The target was an acyl carrier protein from Aquimarina, or possibly one domain of it. The site lay mainly on helices, where a hydrophobic strip formed by Leu, Val and Met side chains was bordered by charged residues.

Target sequence: MENLLDEIAEIIAPIAECDIADVTPDVNLPNTLGVDSLRGLEIMVMIERKFKVKLSEERLQEMTTPKRIANMITEQL

Starting sequence of the 68-residue minibinder: MSYLERIIRIFRYVIIAYYKYGGEGLGFDLEEVLRVWEKVKKDPKNLTLEDFKILREVLEIARDILEQ

In silico complex, binder last:
């Protein structure tokens, strides 16, 4: 889990244009880091490629924290 | 450059690649890509789920091209 969260943060920080230290497991991605739907979709695409999972566009609204993203990844493995 | 401007330029890049390098084998619907490109430029806050499916394809193709 911690290794997974680190990898997720490495994807999120450049797209959100924020410090990687700010990408904590419970941080609110839309409200605190300004991750809108376009940034969220790009994050989703990079997650799918890195972890070889399929996520659905319908689930973009569920990607509210890095921990939630990690859970979405693990349920697809 | 702003994030929105970057997304708009990614669309242009993929569309140009489609025409220049024979992108029919890329498996995307050019009419839909052009429609979504215009919508992103004019009304990015009101994208539908169908629009996001098209945007996803554009992002995948751009990444594939850049990673070649």
């Amino acid at each position: 889990m911690e290794n997974l969260l680190d990898e997720i943060a490495e994807i999120i920080a450049p797209i959100a244009e924020c410090d990687i230290a700010d990408v904590t497991p419970d941080v609110n991605l839309p409200n605190t880091l300004g991750v809108d739907s376009l940034r969220g979709l790009e994050i989703m695409v990079m997650i799918e490629r890195k972890f070889k999972v399929k996520l659905s566009e319908e689930r973009l609204q569920e990607m509210t924290t890095p921990k939630r993203i990690a859970n979405m990844i693990t349920e697809q493995l | 450059m702003s994030y929105l401007e970057r997304i708009i330029r990614i669309f242009r890049y993929v569309i140009i690649a489609y025409y220049k390098y024979g992108g029919e084998g890329l498996g995307f619907d050019l009419e839909e890509v052009l429609r979504v490109w215009e919508k992103v430029k004019k009304d990015p806050k009101n994208l539908t789920l169908e629009d996001f499916k098209i945007l996803r394809e554009v992002l995948e193709i751009a990444r594939d091209i850049l990673e070649q």

All structures and effects on binding described here were computed, and none was measured in the laboratory. The starting binder placed its third helix across target Leu41, Val45 and Met46, with salt bridges to target Glu48, Arg49 and Glu57, while its first helix met target Leu38, Arg39 and Glu42. Mutations are given in binder numbering, and each mutant was built from and compared with the reference, meaning the best design up to that point.

For p.Leu49Phe + p.Phe52Trp + p.Arg56Glu + p.Arg63Met, the predicted change in binding was a decrease. The mutant could not be placed reliably on the target. Binder Arg56 had formed salt bridges with target Glu48 and Glu57, so a glutamate there would probably be repelled. The larger rings at 49 and 52 and the loss of Arg63 might also have contributed.

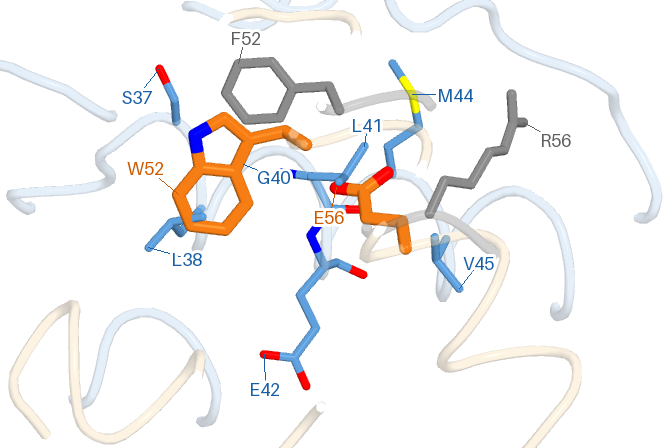
Binder p.Arg56Glu and p.Phe52Trp, overlaid on the reference pose near target Ser37, Leu41 and Val45, with old side chains in gray, new ones in orange and target residues in blue. The close-ups each come from a single predicted structure, whose polar contacts are dashed; the description keeps to bonds found in a majority of the models.

When p.Glu67Arg was introduced, the modelled outcome was a decline in binding. Binder Glu67 had paired with target Arg49, and no dependable pose emerged with arginine in its place. The likely reason was that an attractive pair had become two neighbouring positive charges.

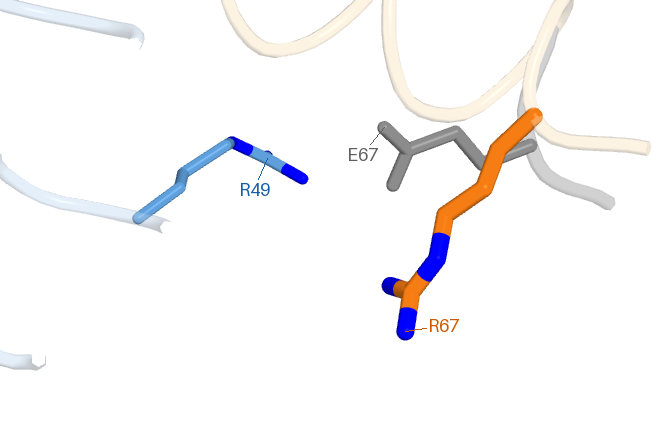
Binder p.Glu67Arg beside target Arg49.

The combination p.Arg56Ser + p.Leu59Phe was expected to lower affinity, and its position on the target was uncertain. Serine was too short and lacked the charge to replace the salt bridges of binder Arg56. Binder Leu59 had rested against target Leu41, Glu42 and Val45, where a rigid ring might have fitted poorly. The two effects could not be separated.

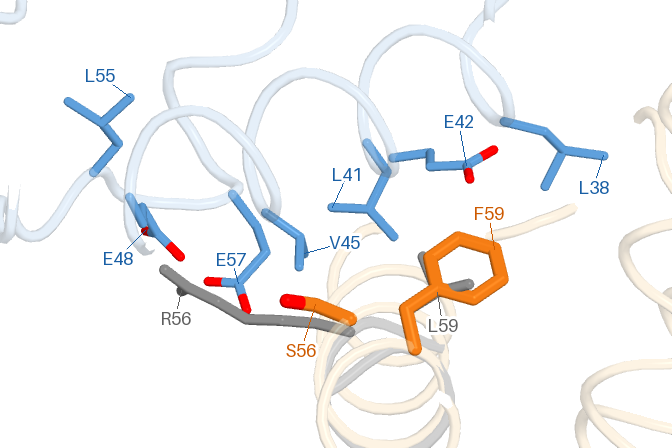
Binder p.Arg56Ser and p.Leu59Phe, overlaid on the reference pose near target Leu41, Val45, Glu48 and Glu57.

Following p.Glu60Ala, predicted affinity decreased relative to the reference. Binder Glu60 had touched target Val45 while lying close to the like charge of target Glu48. Removing that charge might have seemed helpful, yet the mutant had no well-defined binding mode, and the contacts offered no clear explanation.

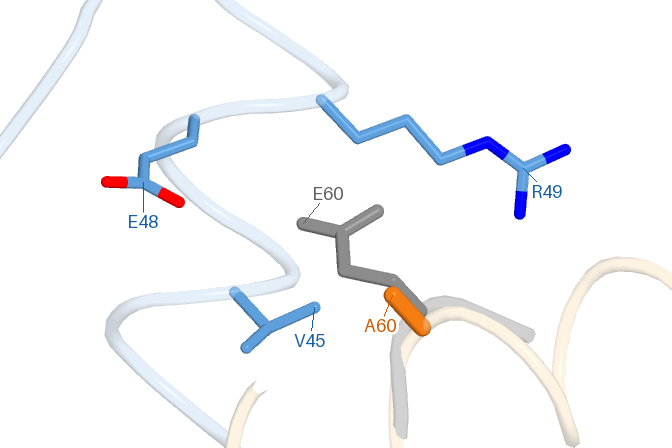
Binder p.Glu60Ala with target Val45, Glu48 and Arg49.

Under p.Leu49Arg + p.Glu67Trp, computed affinity went down. Binder Leu49 had lain against target Glu57 and Glu58, which an arginine could in principle have complemented, but no reliable complex was obtained to show this. Tryptophan at 67 could not form the salt bridge to target Arg49, a plausible but unisolated cause of the decline.

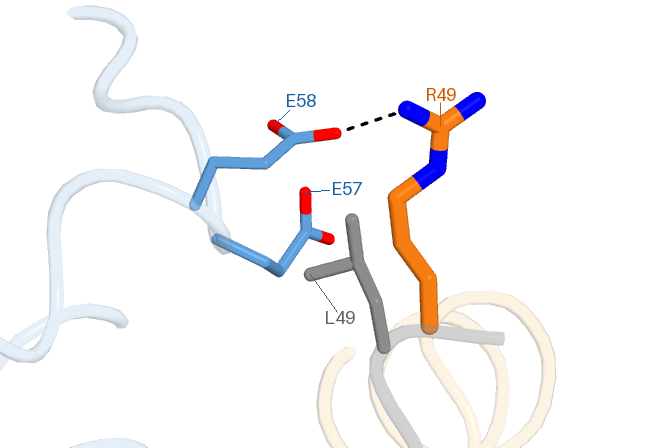
Binder p.Leu49Arg beside target Glu57 and Glu58.

For p.Phe52Met, the prediction was essentially no change in binding. Methionine contacted target Ser37 and Leu41, just as phenylalanine had, suggesting that a flexible hydrophobic chain could stand in for the ring. The starting design remained the reference.

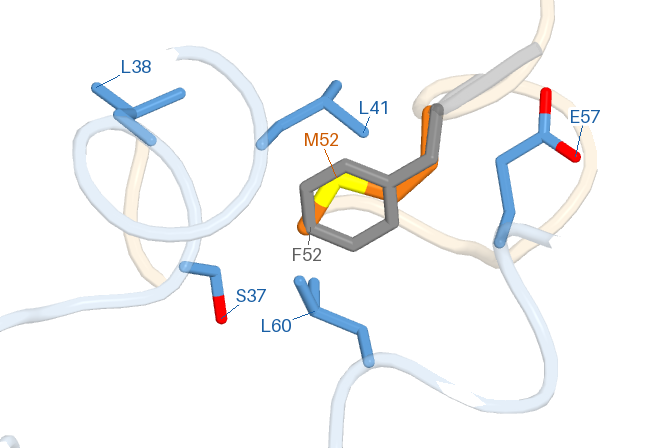
Binder p.Phe52Met with target Ser37, Leu38, Leu41, Glu57 and Leu60.

With p.Tyr3Trp + p.Arg6His + p.Leu55Met + p.Arg63Gln, the modelled outcome was a decline, and the pose became uncertain. Binder Tyr3 had packed against target Leu38, Arg39 and Glu42, with hydrogen bonds to the Leu38 backbone and to Glu42, while binder Arg6 had formed a salt bridge with that same glutamate. Tryptophan lacks the tyrosine hydroxyl and histidine is mostly uncharged, so this polar network was probably weakened, although the mutations at 55 and 63 could have shared responsibility.

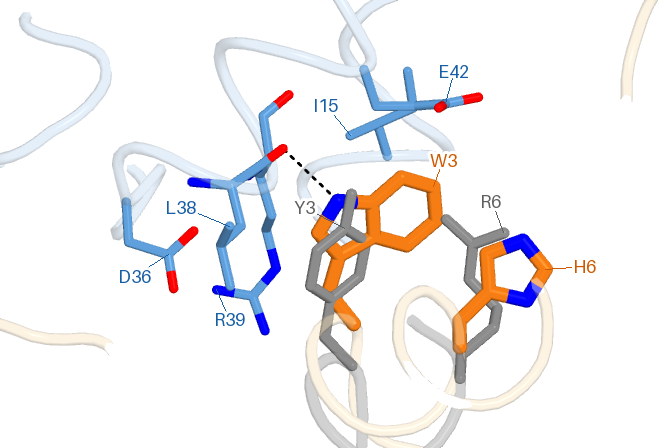
Binder p.Tyr3Trp and p.Arg6His near target Ile15, Leu38, Arg39 and Glu42.

The pair p.Arg6Gln + p.Arg56Ala was expected to reduce affinity. It removed the binder charges that had paired with target Glu42, Glu48 and Glu57, and alanine was also too small to reproduce the packing of Arg56 against target Leu41. No convincing placement was found, consistent with a need for at least one of these arginines' interactions.

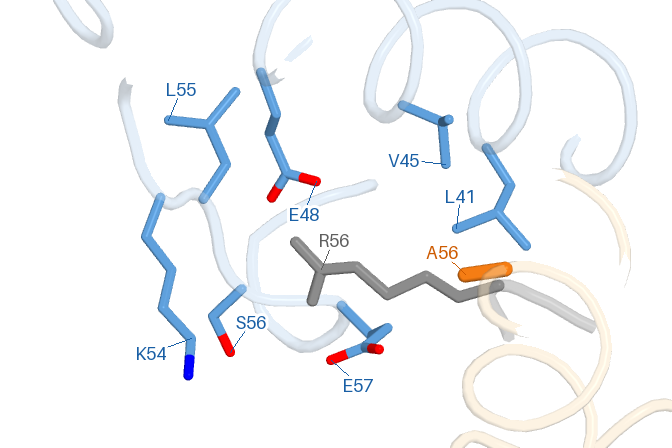
Binder p.Arg56Ala, overlaid on the reference pose near target Leu41, Glu48, Leu55 and Glu57.

Following p.Ile10Leu + p.Tyr18Phe + p.Lys53Arg + p.Arg56Lys, predicted affinity increased. Binder Lys56 retained the packing against target Leu41, the salt bridge to Glu48 and the hydrogen bond to the backbone of target Leu55, but no longer reached Glu57. Binder Arg53 touched target Glu57 as the lysine had, and positions 10 and 18 made no persistent target contact before or after. The contacts therefore did not explain the gain, and no single mutation could be credited. This mutant became the reference, carrying all four mutations forward.

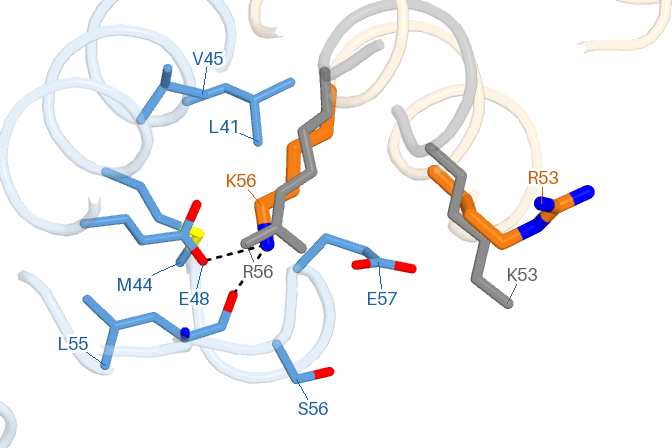
Binder p.Arg56Lys and p.Lys53Arg near target Leu41, Glu48, Leu55 and Glu57.

Under p.Arg6Asp, computed affinity went down sharply. The salt bridge from binder Arg6 to target Glu42 could no longer form, and the mutant had no trustworthy pose. Placing one carboxylate beside another presumably added repulsion to the loss of attraction.

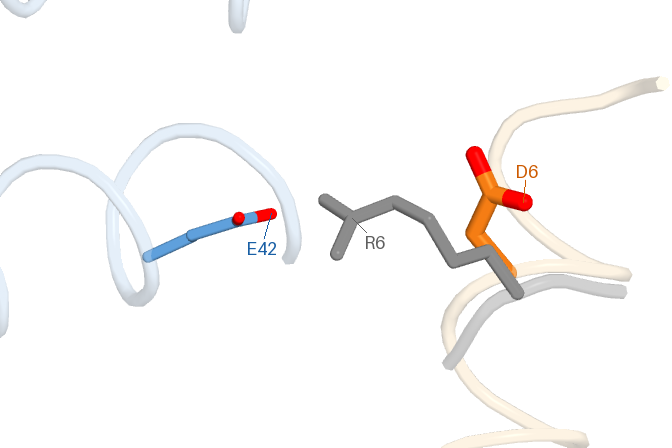
Binder p.Arg6Asp beside target Glu42.

For p.Phe52Met + p.Arg63Val, the predicted change was a large increase in binding. In the reference, binder Phe52 had contacted target Ser37, Glu57 and Leu60, whereas Met52 lay against Leu41. Binder Val63 gave up a salt bridge that Arg63 had made with target Glu42 in this background, but kept the packing against Met46 and Arg49. Nearby, binder Lys56 shifted its packing from target Leu41 to Val45, and binder Leu59 lost contact with Val45.

A compact hydrophobic residue at 63 plausibly suited target Met46 and avoided a positive charge next to Arg49. The earlier neutral result for p.Phe52Met also pointed towards the valine, but it came from a different background, and the two mutations might have acted together. Both entered the reference.

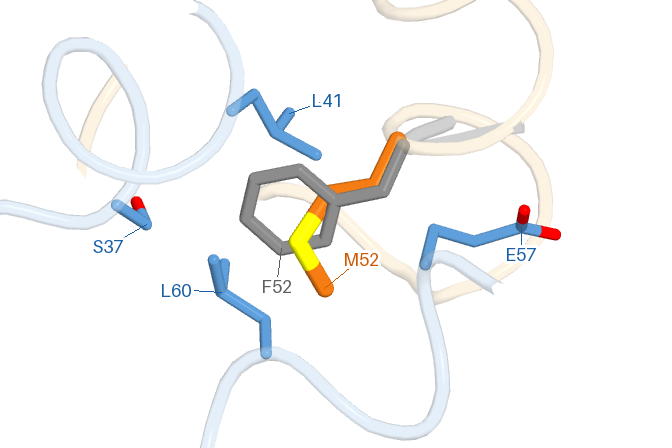
Binder p.Phe52Met with target Ser37, Leu41, Glu57 and Leu60.

When p.Leu55Thr was introduced, the modelled outcome was an improvement. Binder Thr55 still touched target Leu41, and new contacts appeared elsewhere: binder Tyr3 reached target Ile15, while binder Ile7 and Leu47 both met target Leu38. The smaller side chain may have let the two proteins settle more closely around Leu38. The mutation was carried forward.

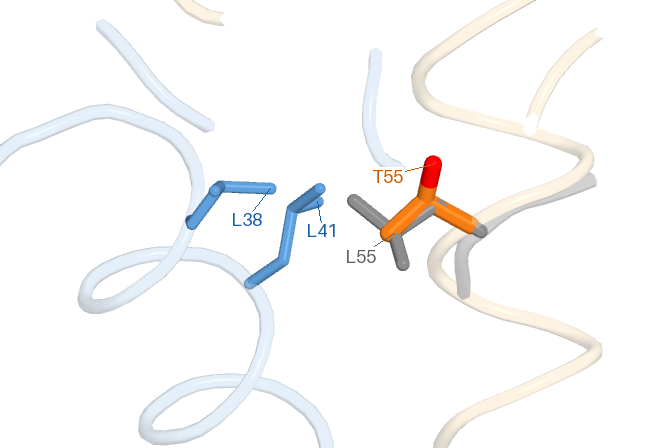
Binder p.Leu55Thr beside target Leu38 and Leu41.

The mutation p.Arg6Tyr was expected to leave affinity largely intact. Tyrosine replaced the salt bridge to target Glu42 with a hydrogen bond and packing, while binder Tyr3 ceased to pack against that residue. A positive charge at position 6 thus appeared dispensable when another long hydrogen-bond donor engaged the glutamate. The reference kept Arg6.

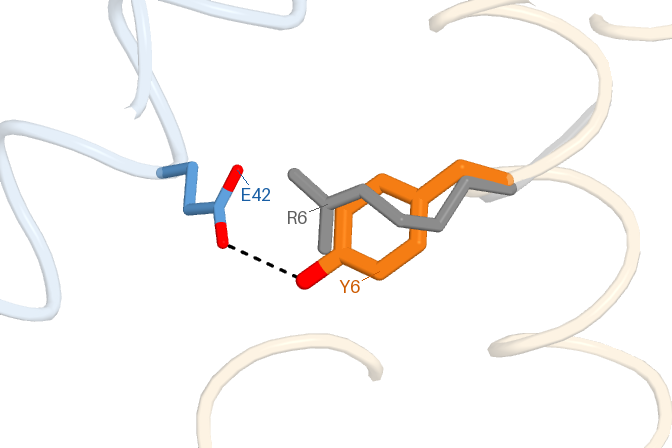
Binder p.Arg6Tyr beside target Glu42.

Following p.Tyr3Gln + p.Arg6Ala + p.Ile7Met + p.Asp64Glu, predicted affinity decreased greatly. Binder Gln3 touched only target Arg39, losing the tyrosine's hydrogen bonds and its packing against Ile15, Leu38 and Glu42. Binder Ala6 made no lasting contact, and Met7 only grazed target Leu38. Binder Glu64 scarcely reached target Arg49, with which Asp64 had formed a salt bridge. Contacts had weakened in both binding helices, so the decline could not be assigned to one mutation.

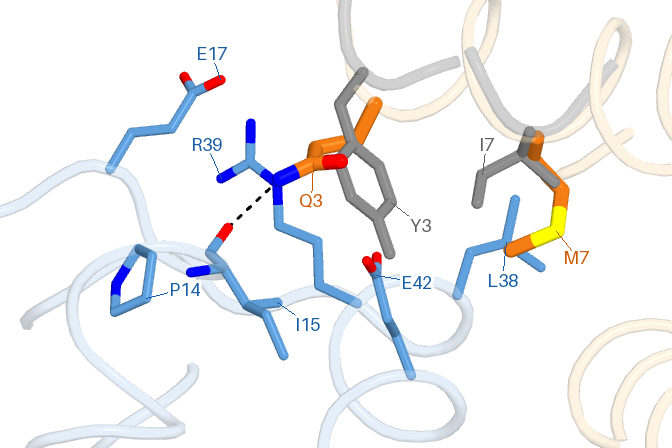
Binder p.Tyr3Gln and p.Ile7Met near target Ile15, Leu38, Arg39 and Glu42.

Under p.Gly23Ser + p.Glu60Ala, computed affinity held steady. Binder position 23, in a loop, had no persistent target contact with either residue. Binder Ala60 kept the contact with target Val45 without the like charge near Glu48, while binder Met52 gained contact with target Glu57 and Lys56 lost its contact with Val45. Since p.Glu60Ala had been unfavourable in the starting design, its effect seemed to depend on the surrounding sequence. Neither mutation was retained.

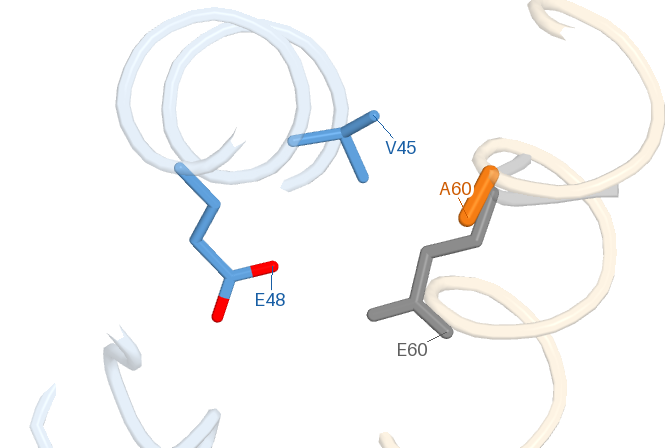
Binder p.Glu60Ala beside target Val45 and Glu48.

For p.Glu67Asp, no appreciable change in binding was predicted. The shorter aspartate still formed the salt bridge with target Arg49. Together with the arginine and tryptophan mutants, this suggested that negative charge mattered more than length at binder position 67. The reference was unchanged.

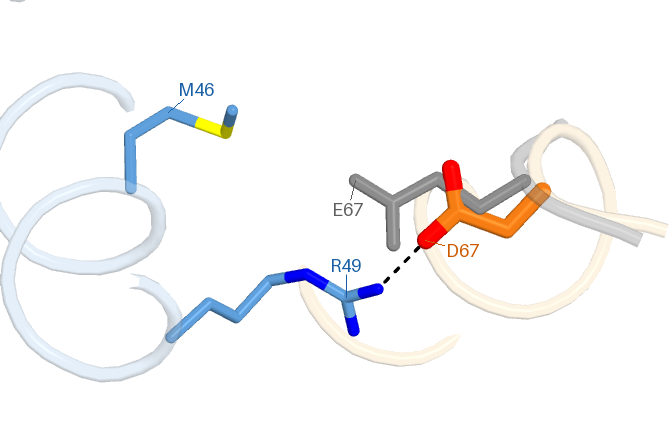
Binder p.Glu67Asp near target Met46 and Arg49.

With p.Leu59Ile, the modelled outcome was again no real change. Binder Ile59 preserved the contacts with target Leu41 and Glu42 and added one with Val45. Either branched aliphatic residue apparently fitted this surface, and the extra contact brought no evident benefit, so Leu59 was kept.

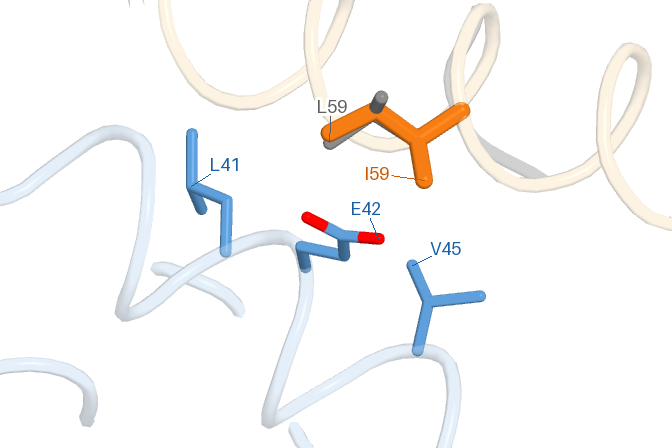
Binder p.Leu59Ile against target Leu41, Glu42 and Val45.

The best design overall was the reference established by p.Leu55Thr, which differed from the start by p.Ile10Leu + p.Tyr18Phe + p.Phe52Met + p.Lys53Arg + p.Leu55Thr + p.Arg56Lys + p.Arg63Val. Its interface was modelled with confidence, and its predicted binding was far better than that of the starting binder.

Final sequence: MSYLERIIRLFRYVIIAFYKYGGEGLGFDLEEVLRVWEKVKKDPKNLTLEDMRITKEVLEIAVDILEQ

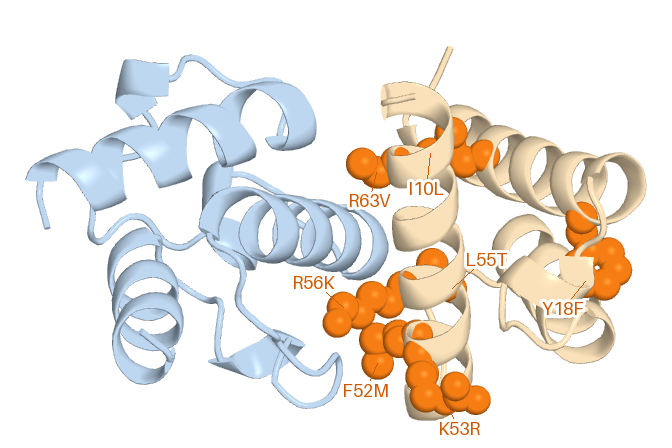
The final complex, with the target in pale blue, the binder in pale orange and the side chains that differ from the start as orange spheres.

Taken together, the predictions favoured modestly sized side chains over the target's hydrophobic strip: binder Met52 and Thr55 against Leu41, leucine or isoleucine at 59 against Leu41 and Glu42, and Val63 against Met46 and Arg49. Target Leu38 was covered by binder Tyr3, Ile7 and Leu47, with the tyrosine also supplying hydrogen bonds. Around this core, the favoured residues complemented the target's charges: arginine or tyrosine at 6 for Glu42, a long basic residue at 56 for Glu48 and the backbone of target Leu55, and Asp64 with either acidic residue at 67 for Arg49. Binder Leu49 and Arg53 lined the edge at target Glu57.

The predictions argued most directly against an acidic residue at binder position 6 and a basic one at 67. They also disfavoured replacing Tyr3, removing the positive charge at 56, and placing larger rings at 49, 52 or 59, although those mutations were only examined in combination with others.